Mutations at the interface of a minibinder and a Lishizhenia peroxiredoxin

The starting design was an 81-residue minibinder that rested two strands, a long loop and parts of two helices against its target, a peroxiredoxin from Lishizhenia. All structures described here were predicted, and every binding outcome was inferred from them without measurement.

Target sequence: MKIGEKLPNLKLKTHQETFIYTLSLIGESNLLFVVQGKEEGVEKLLLENFDALVNENIEVYIINQTSPQENLELQRSKGWPFTFISDTKKELLRALGAKKSLLNTKPATIFLLGMDGSLQKSWKNEEFDITELLAV

Starting design: MEEWKIYLLRDKKGEVTLVLEWPNGRHYLRPPNGSWAYLRSREFKRLIENNEVKEITIKTDEGNYAVMRERGLKILKEYLR

The binder's W22, Y28 and Y65 covered a hydrophobic patch formed by the target's F50, V54 and P81. Its R26, Y38, R40 and S41 faced the acidic target residues E28 and E59, while the loop from N33 to W36 ran past the target's H15, Q16 and the helix bearing L72 and R76. Each step mutated the best design so far, the incumbent, and was compared with it.

The first step made W22M in the binder's second strand, where tryptophan lay against the target's F50 and V54 and hydrogen-bonded to D51. With the incumbent as the baseline, the mutation sharply lowered predicted affinity and was discarded. The variant could not be placed reliably on the target, which suggested that a flexible methionine could not replace the broad, rigid ring as an anchor.

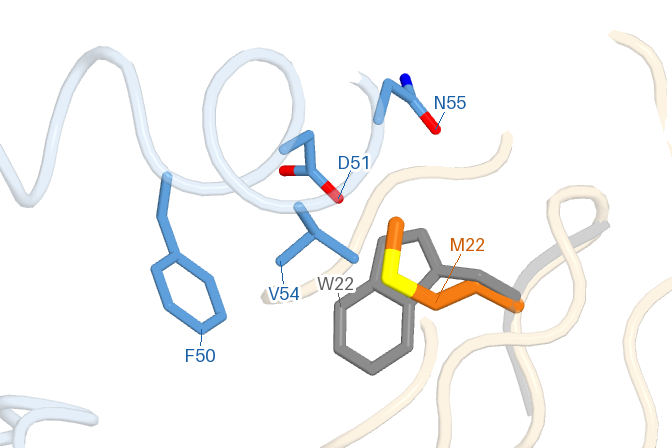
W22M, with the variant laid onto the earlier pose, showing the old side chain in gray, the new in orange, and target residues F50, D51, V54 and N55 in blue. These views use one predicted model apiece and draw its polar contacts as dashes; the text counts only contacts that most of the models share.

The second step made N64G, at a loop asparagine that only grazed the target's D51. Once it was introduced, the design became a tighter binder in prediction, and the new incumbent. The backbone of G64 hydrogen-bonded to D51, perhaps because removing the side chain let the loop approach more closely.

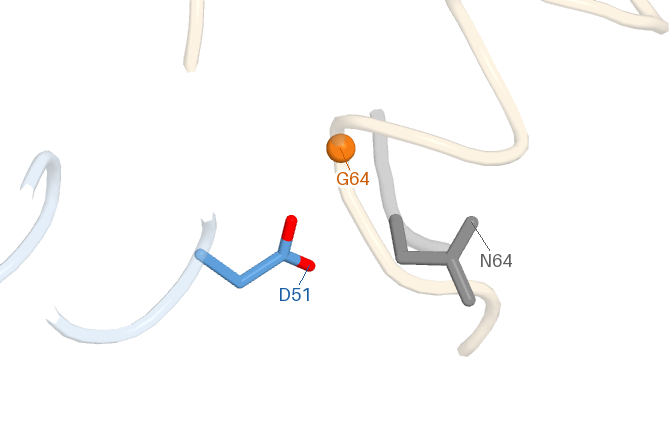
N64G beside target residue D51.

Next came N33D, at a loop residue whose backbone had hydrogen-bonded to the target's R76. The mutation made for a better predicted binder and was carried forward with G64. D33 gave up that bond and settled against the target's L72, while the binder's P31 met Q16 and its R26 paired with E59. A negative charge near R76 may have helped, although no salt bridge to it appeared.

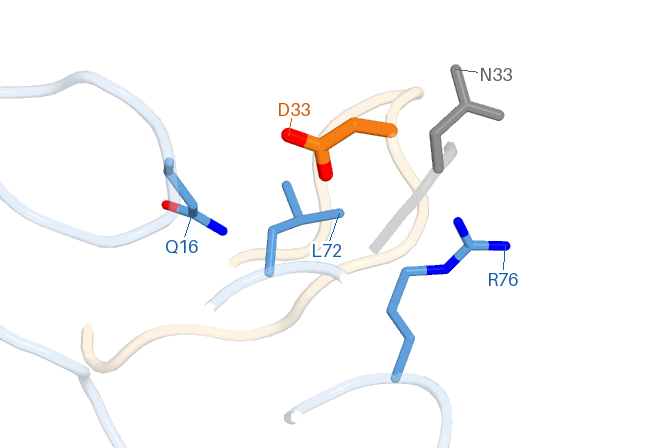
N33D with target residues Q16, L72 and R76.

The fourth step combined N24G, R40P and Y65F. N24 had bonded to the target backbone at V54, and R40 had contacted the target's I20, S24 and E28. Y65 had covered L47, F50, G79 and P81, hydrogen-bonding to the backbone of G79. Introducing the set brought a decline in predicted binding, and it was dropped. G24 held no steady contact, P40 only brushed the target, and F65 lost G79. Each removed a hydrogen-bonding group, but their separate costs could not be read from this step.

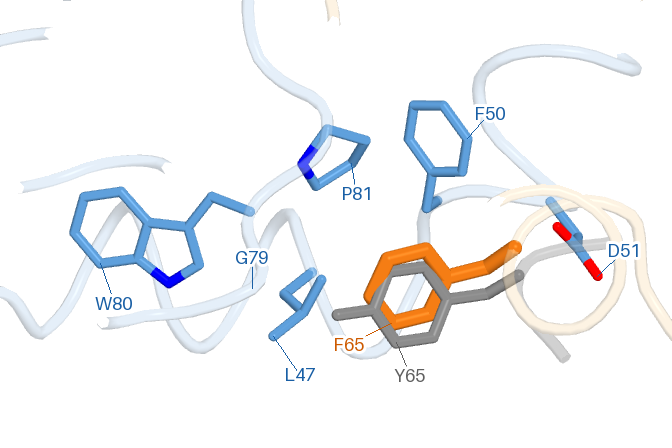
Y65F among target residues L47, F50, D51, G79, W80 and P81.

Y65W then replaced the same tyrosine, on the binder's second helix, with a larger ring. It seemed to leave predicted affinity intact, and the incumbent stayed. W65 kept the target's F50 and P81 and its own backbone bond to D51, but lost L47 and G79. The broader indole surface may have offset those losses.

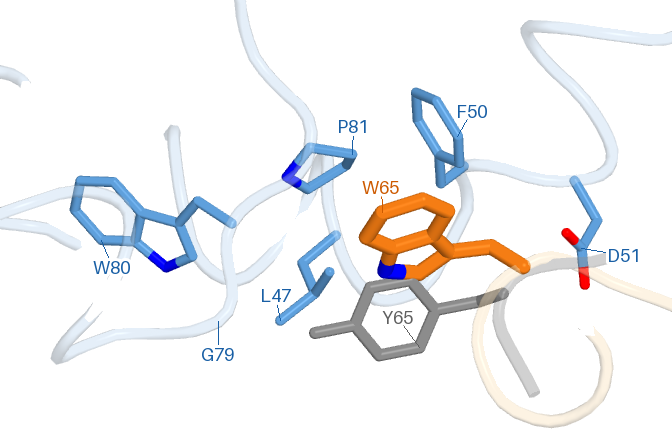
Y65W among target residues L47, F50, D51, G79, W80 and P81.

The sixth step joined W22F, R26K and D33N. On the target, W22 had touched F50, D51 and V54, R26 had engaged V54, N57 and E59, and D33 had leaned on L72. Under these mutations, computed affinity went down, and none was kept. F22 lost D51, K26 traded N57 and E59 for hydrogen bonds to S29 and the E28 backbone, and N33 returned to R76. Undoing the earlier gain at position 33 probably contributed, though the effects were not separated.

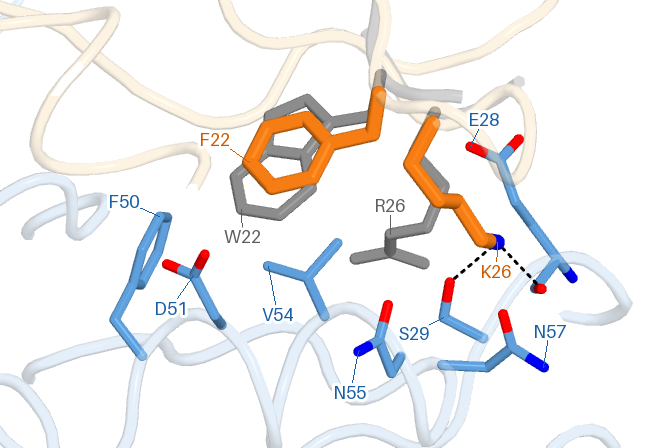
R26K and W22F with target residues E28, S29, F50, D51, V54 and N57.

W22Y was tried alone, replacing the tryptophan that lay over the target's F50, D51 and V54. Relative to the incumbent, it lowered predicted affinity and was set aside. Tyrosine hydrogen-bonded to D51 and still touched V54, but no longer reached F50. A polar bond apparently did not make up for reduced coverage of the hydrophobic patch.

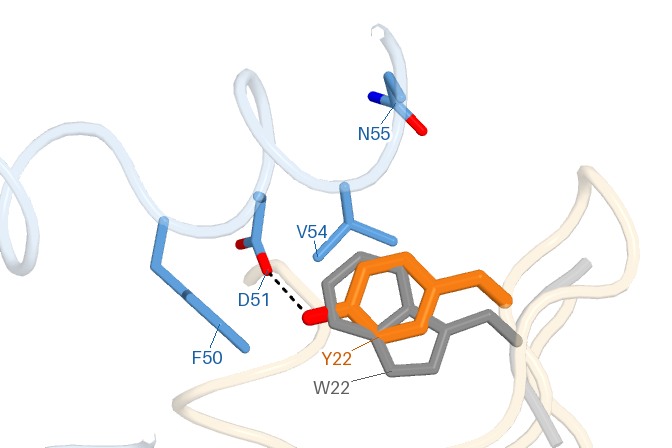
W22Y with target residues F50, D51, V54 and N55.

The eighth step made Y38K, at a loop tyrosine that hydrogen-bonded to the target's E28 and rested on E59. With lysine in place, the modelled binder was neither tighter nor weaker, so Y38 remained. K38 formed salt bridges with E28 and E59, but the binder's R26 and Y28 lost their hold on E59. The added charge seemed to redistribute contacts in an acidic region that was already well served.

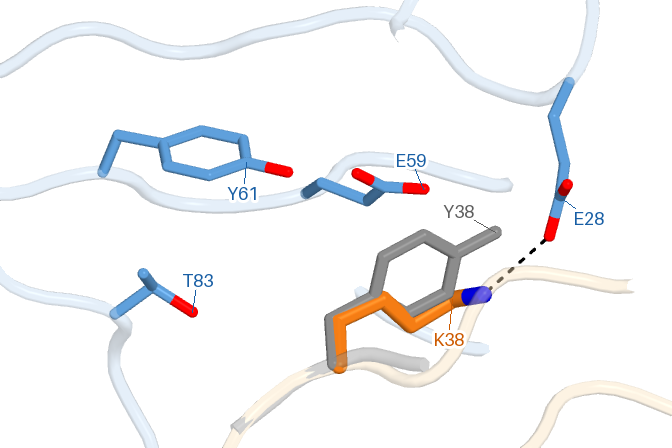
Y38K with target residues E28, E59, Y61 and T83.

R26K was then tested by itself, at the third-strand arginine that touched the target's V54, bonded to N57 and paired with E59. It made for an essentially unchanged binder in prediction and was not adopted. K26 kept V54 and N57 and bonded to S29 and the E28 backbone, suggesting that either long, basic side chain could serve. The decline in the sixth step therefore more likely involved W22F or D33N.

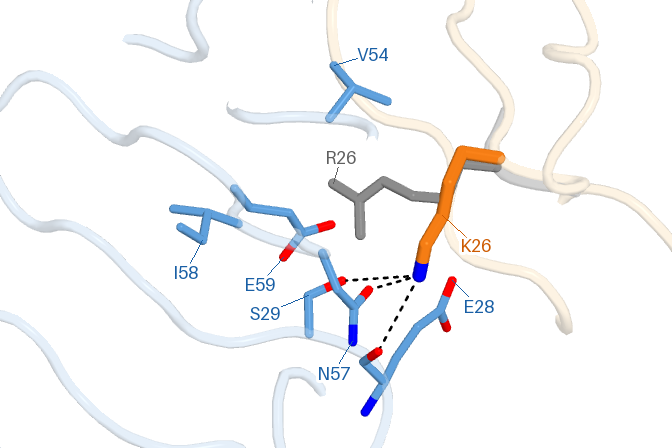
R26K with target residues E28, S29, V54, N57 and E59.

The tenth step combined W22H, L29S and S41N. W22 had sat on the hydrophobic patch, L29 had skimmed the target's Q16, and S41 had bonded to E28 through backbone and side chain. Introducing them produced a steep decline in predicted binding, and the incumbent stood. H22 touched V54 and bonded to N55 but left F50, S29 of the binder made no lasting contact, and N41 lost the side-chain bond to E28. Losing tryptophan was a plausible cause, given the earlier steps, but the other mutations may have shared in it.

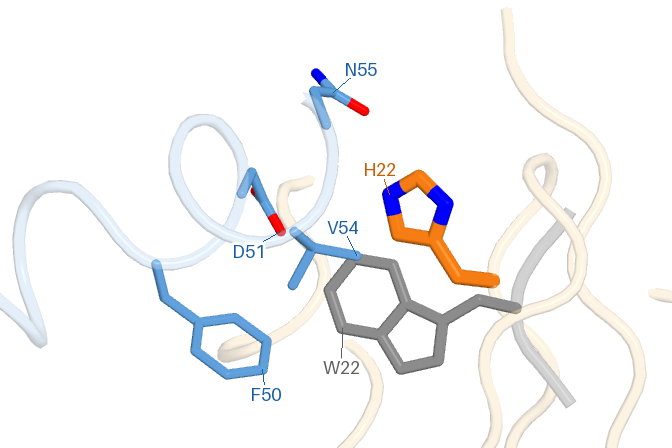
W22H with target residues F50, D51, V54 and N55.

P31L altered the loop proline that rested on the target's Q16. It appeared to diminish predicted affinity greatly and was rejected. Leucine still touched Q16, but farther along the loop D33 lost the target's L72 and S35 lost its bond to Q16. Proline restricts the backbone, so its likely role was to hold the loop in a shape that positioned its neighbours.

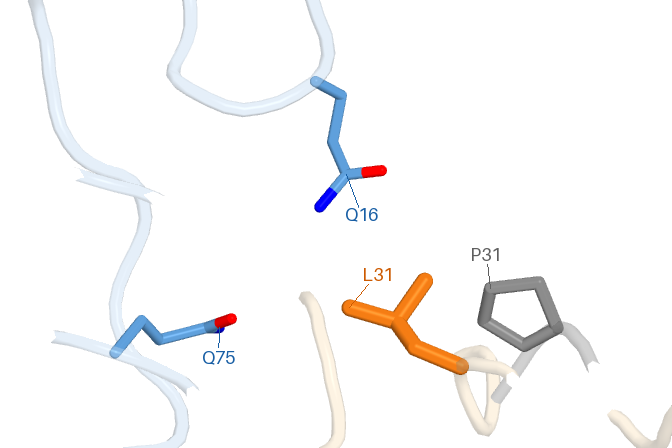
P31L with target residues Q16 and Q75, the old binder laid onto the new pose.

The twelfth step made D33S, at the aspartate lying against the target's L72. Under this mutation, expected affinity went down, and D33 was retained. Serine behaved as asparagine had, bonding to R76 through its backbone and leaving L72. That both neutral residues fared worse supported a role for the negative charge.

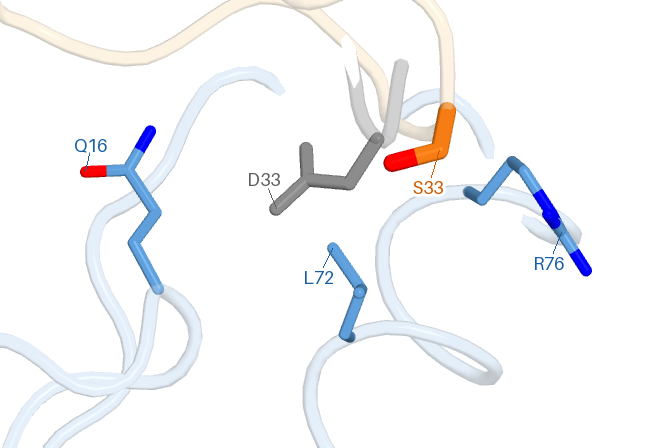
D33S with target residues Q16, L72 and R76.

Y65F, now alone, removed the hydroxyl that bonded to the target backbone at G79. Taking the incumbent as the baseline, it lowered computed affinity and was not kept. F65 still covered L47, F50 and P81 but lost G79. Because tryptophan had given up G79 without penalty, the position seemed to need either the hydroxyl or a larger ring, and phenylalanine offered neither.

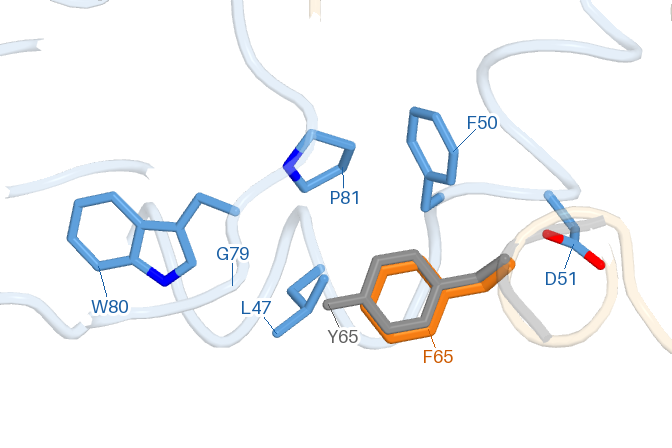
Y65F with target residues L47, F50, D51, G79, W80 and P81.

R69L changed a second-helix arginine that made only glancing contact with the target's R76 and G79. Once it was introduced, the design became a weaker predicted binder, so R69 stayed. Leucine found no steady partner. The arginine's polar reach may have mattered, but such faint contacts did not explain the result.

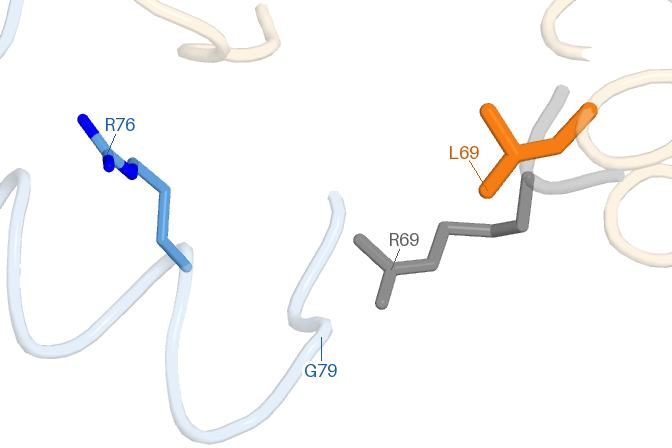
R69L with target residues R76 and G79.

The fifteenth step combined A37S, G64S and Y65W. A37 had rested on the target's Q16, the G64 backbone had bonded to D51, and Y65 had spanned L47, F50, G79 and P81. Together the mutations made for a better predicted binder, which became the incumbent. S37 hydrogen-bonded to Q16, S64 only grazed D51, W65 covered F50 and P81, and the binder's W22 regained its bond to D51. The new bond to Q16 was an attractive explanation, since Y65W alone had been neutral, but neither serine was tested separately.

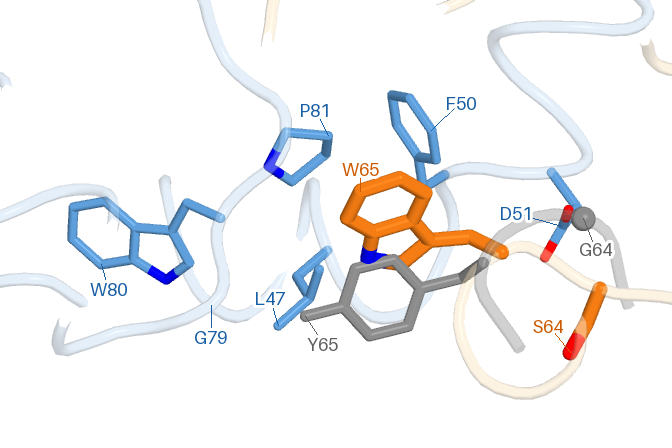
Y65W and G64S with target residues L47, F50, D51, G79, W80 and P81.

S64K then replaced the new serine at the edge of the target's D51. Introducing it gave a large decline in predicted binding, and S64 was kept. Despite the opposite charges, lysine scarcely touched D51 and formed no salt bridge. The contacts left the size of the loss unexplained, though a long side chain may have suited this loop poorly, as the earlier advantage of glycine over asparagine also suggested.

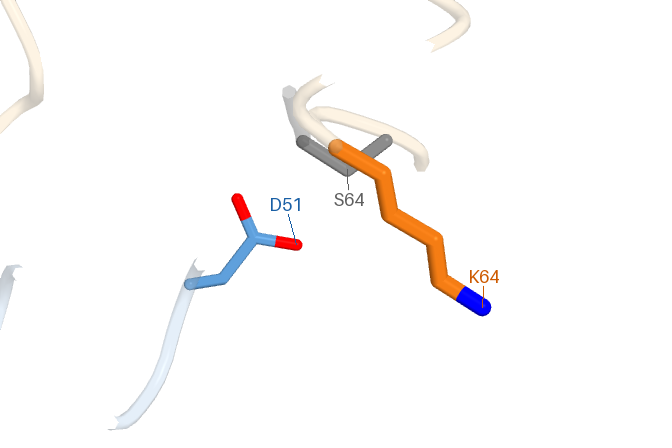
S64K beside target residue D51.

The best design overall was thus that of the fifteenth step, carrying N33D, A37S, N64S and Y65W relative to the start. It was predicted to bind far better than the starting design, with a confidently modelled interface in which the binder's R69 also bonded to the target backbone at G79.

Final design: MEEWKIYLLRDKKGEVTLVLEWPNGRHYLRPPDGSWSYLRSREFKRLIENNEVKEITIKTDEGSWAVMRERGLKILKEYLR

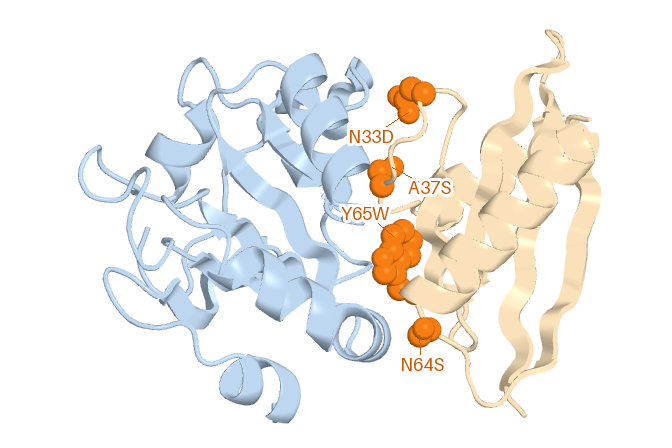
The whole final complex, with the target in pale blue, the binder in pale orange, and the side chains that differ from the start as orange spheres.

Taken together, the predictions favored large aromatic side chains over the target's F50, V54 and P81: tryptophan at binder position 22 and tyrosine or tryptophan at 65, alongside Y28. Around the target's E28 and E59 they favored basic or hydrogen-bonding residues, accepting arginine or lysine at 26 and tyrosine or lysine at 38, with no gain from the extra charge. The binder's N24, R40 and S41 also carried polar contacts, but were changed only in combinations. Near the target's Q16, L72 and R76, the preferred loop had proline at 31 and aspartate at 33, with serine at 37 a possible asset. A small residue at 64 and arginine at 69 completed the preferred surface. The changes to avoid, by these predictions, were smaller side chains at 22, leucine at 31 or 69, asparagine or serine at 33, lysine at 64 and phenylalanine at 65.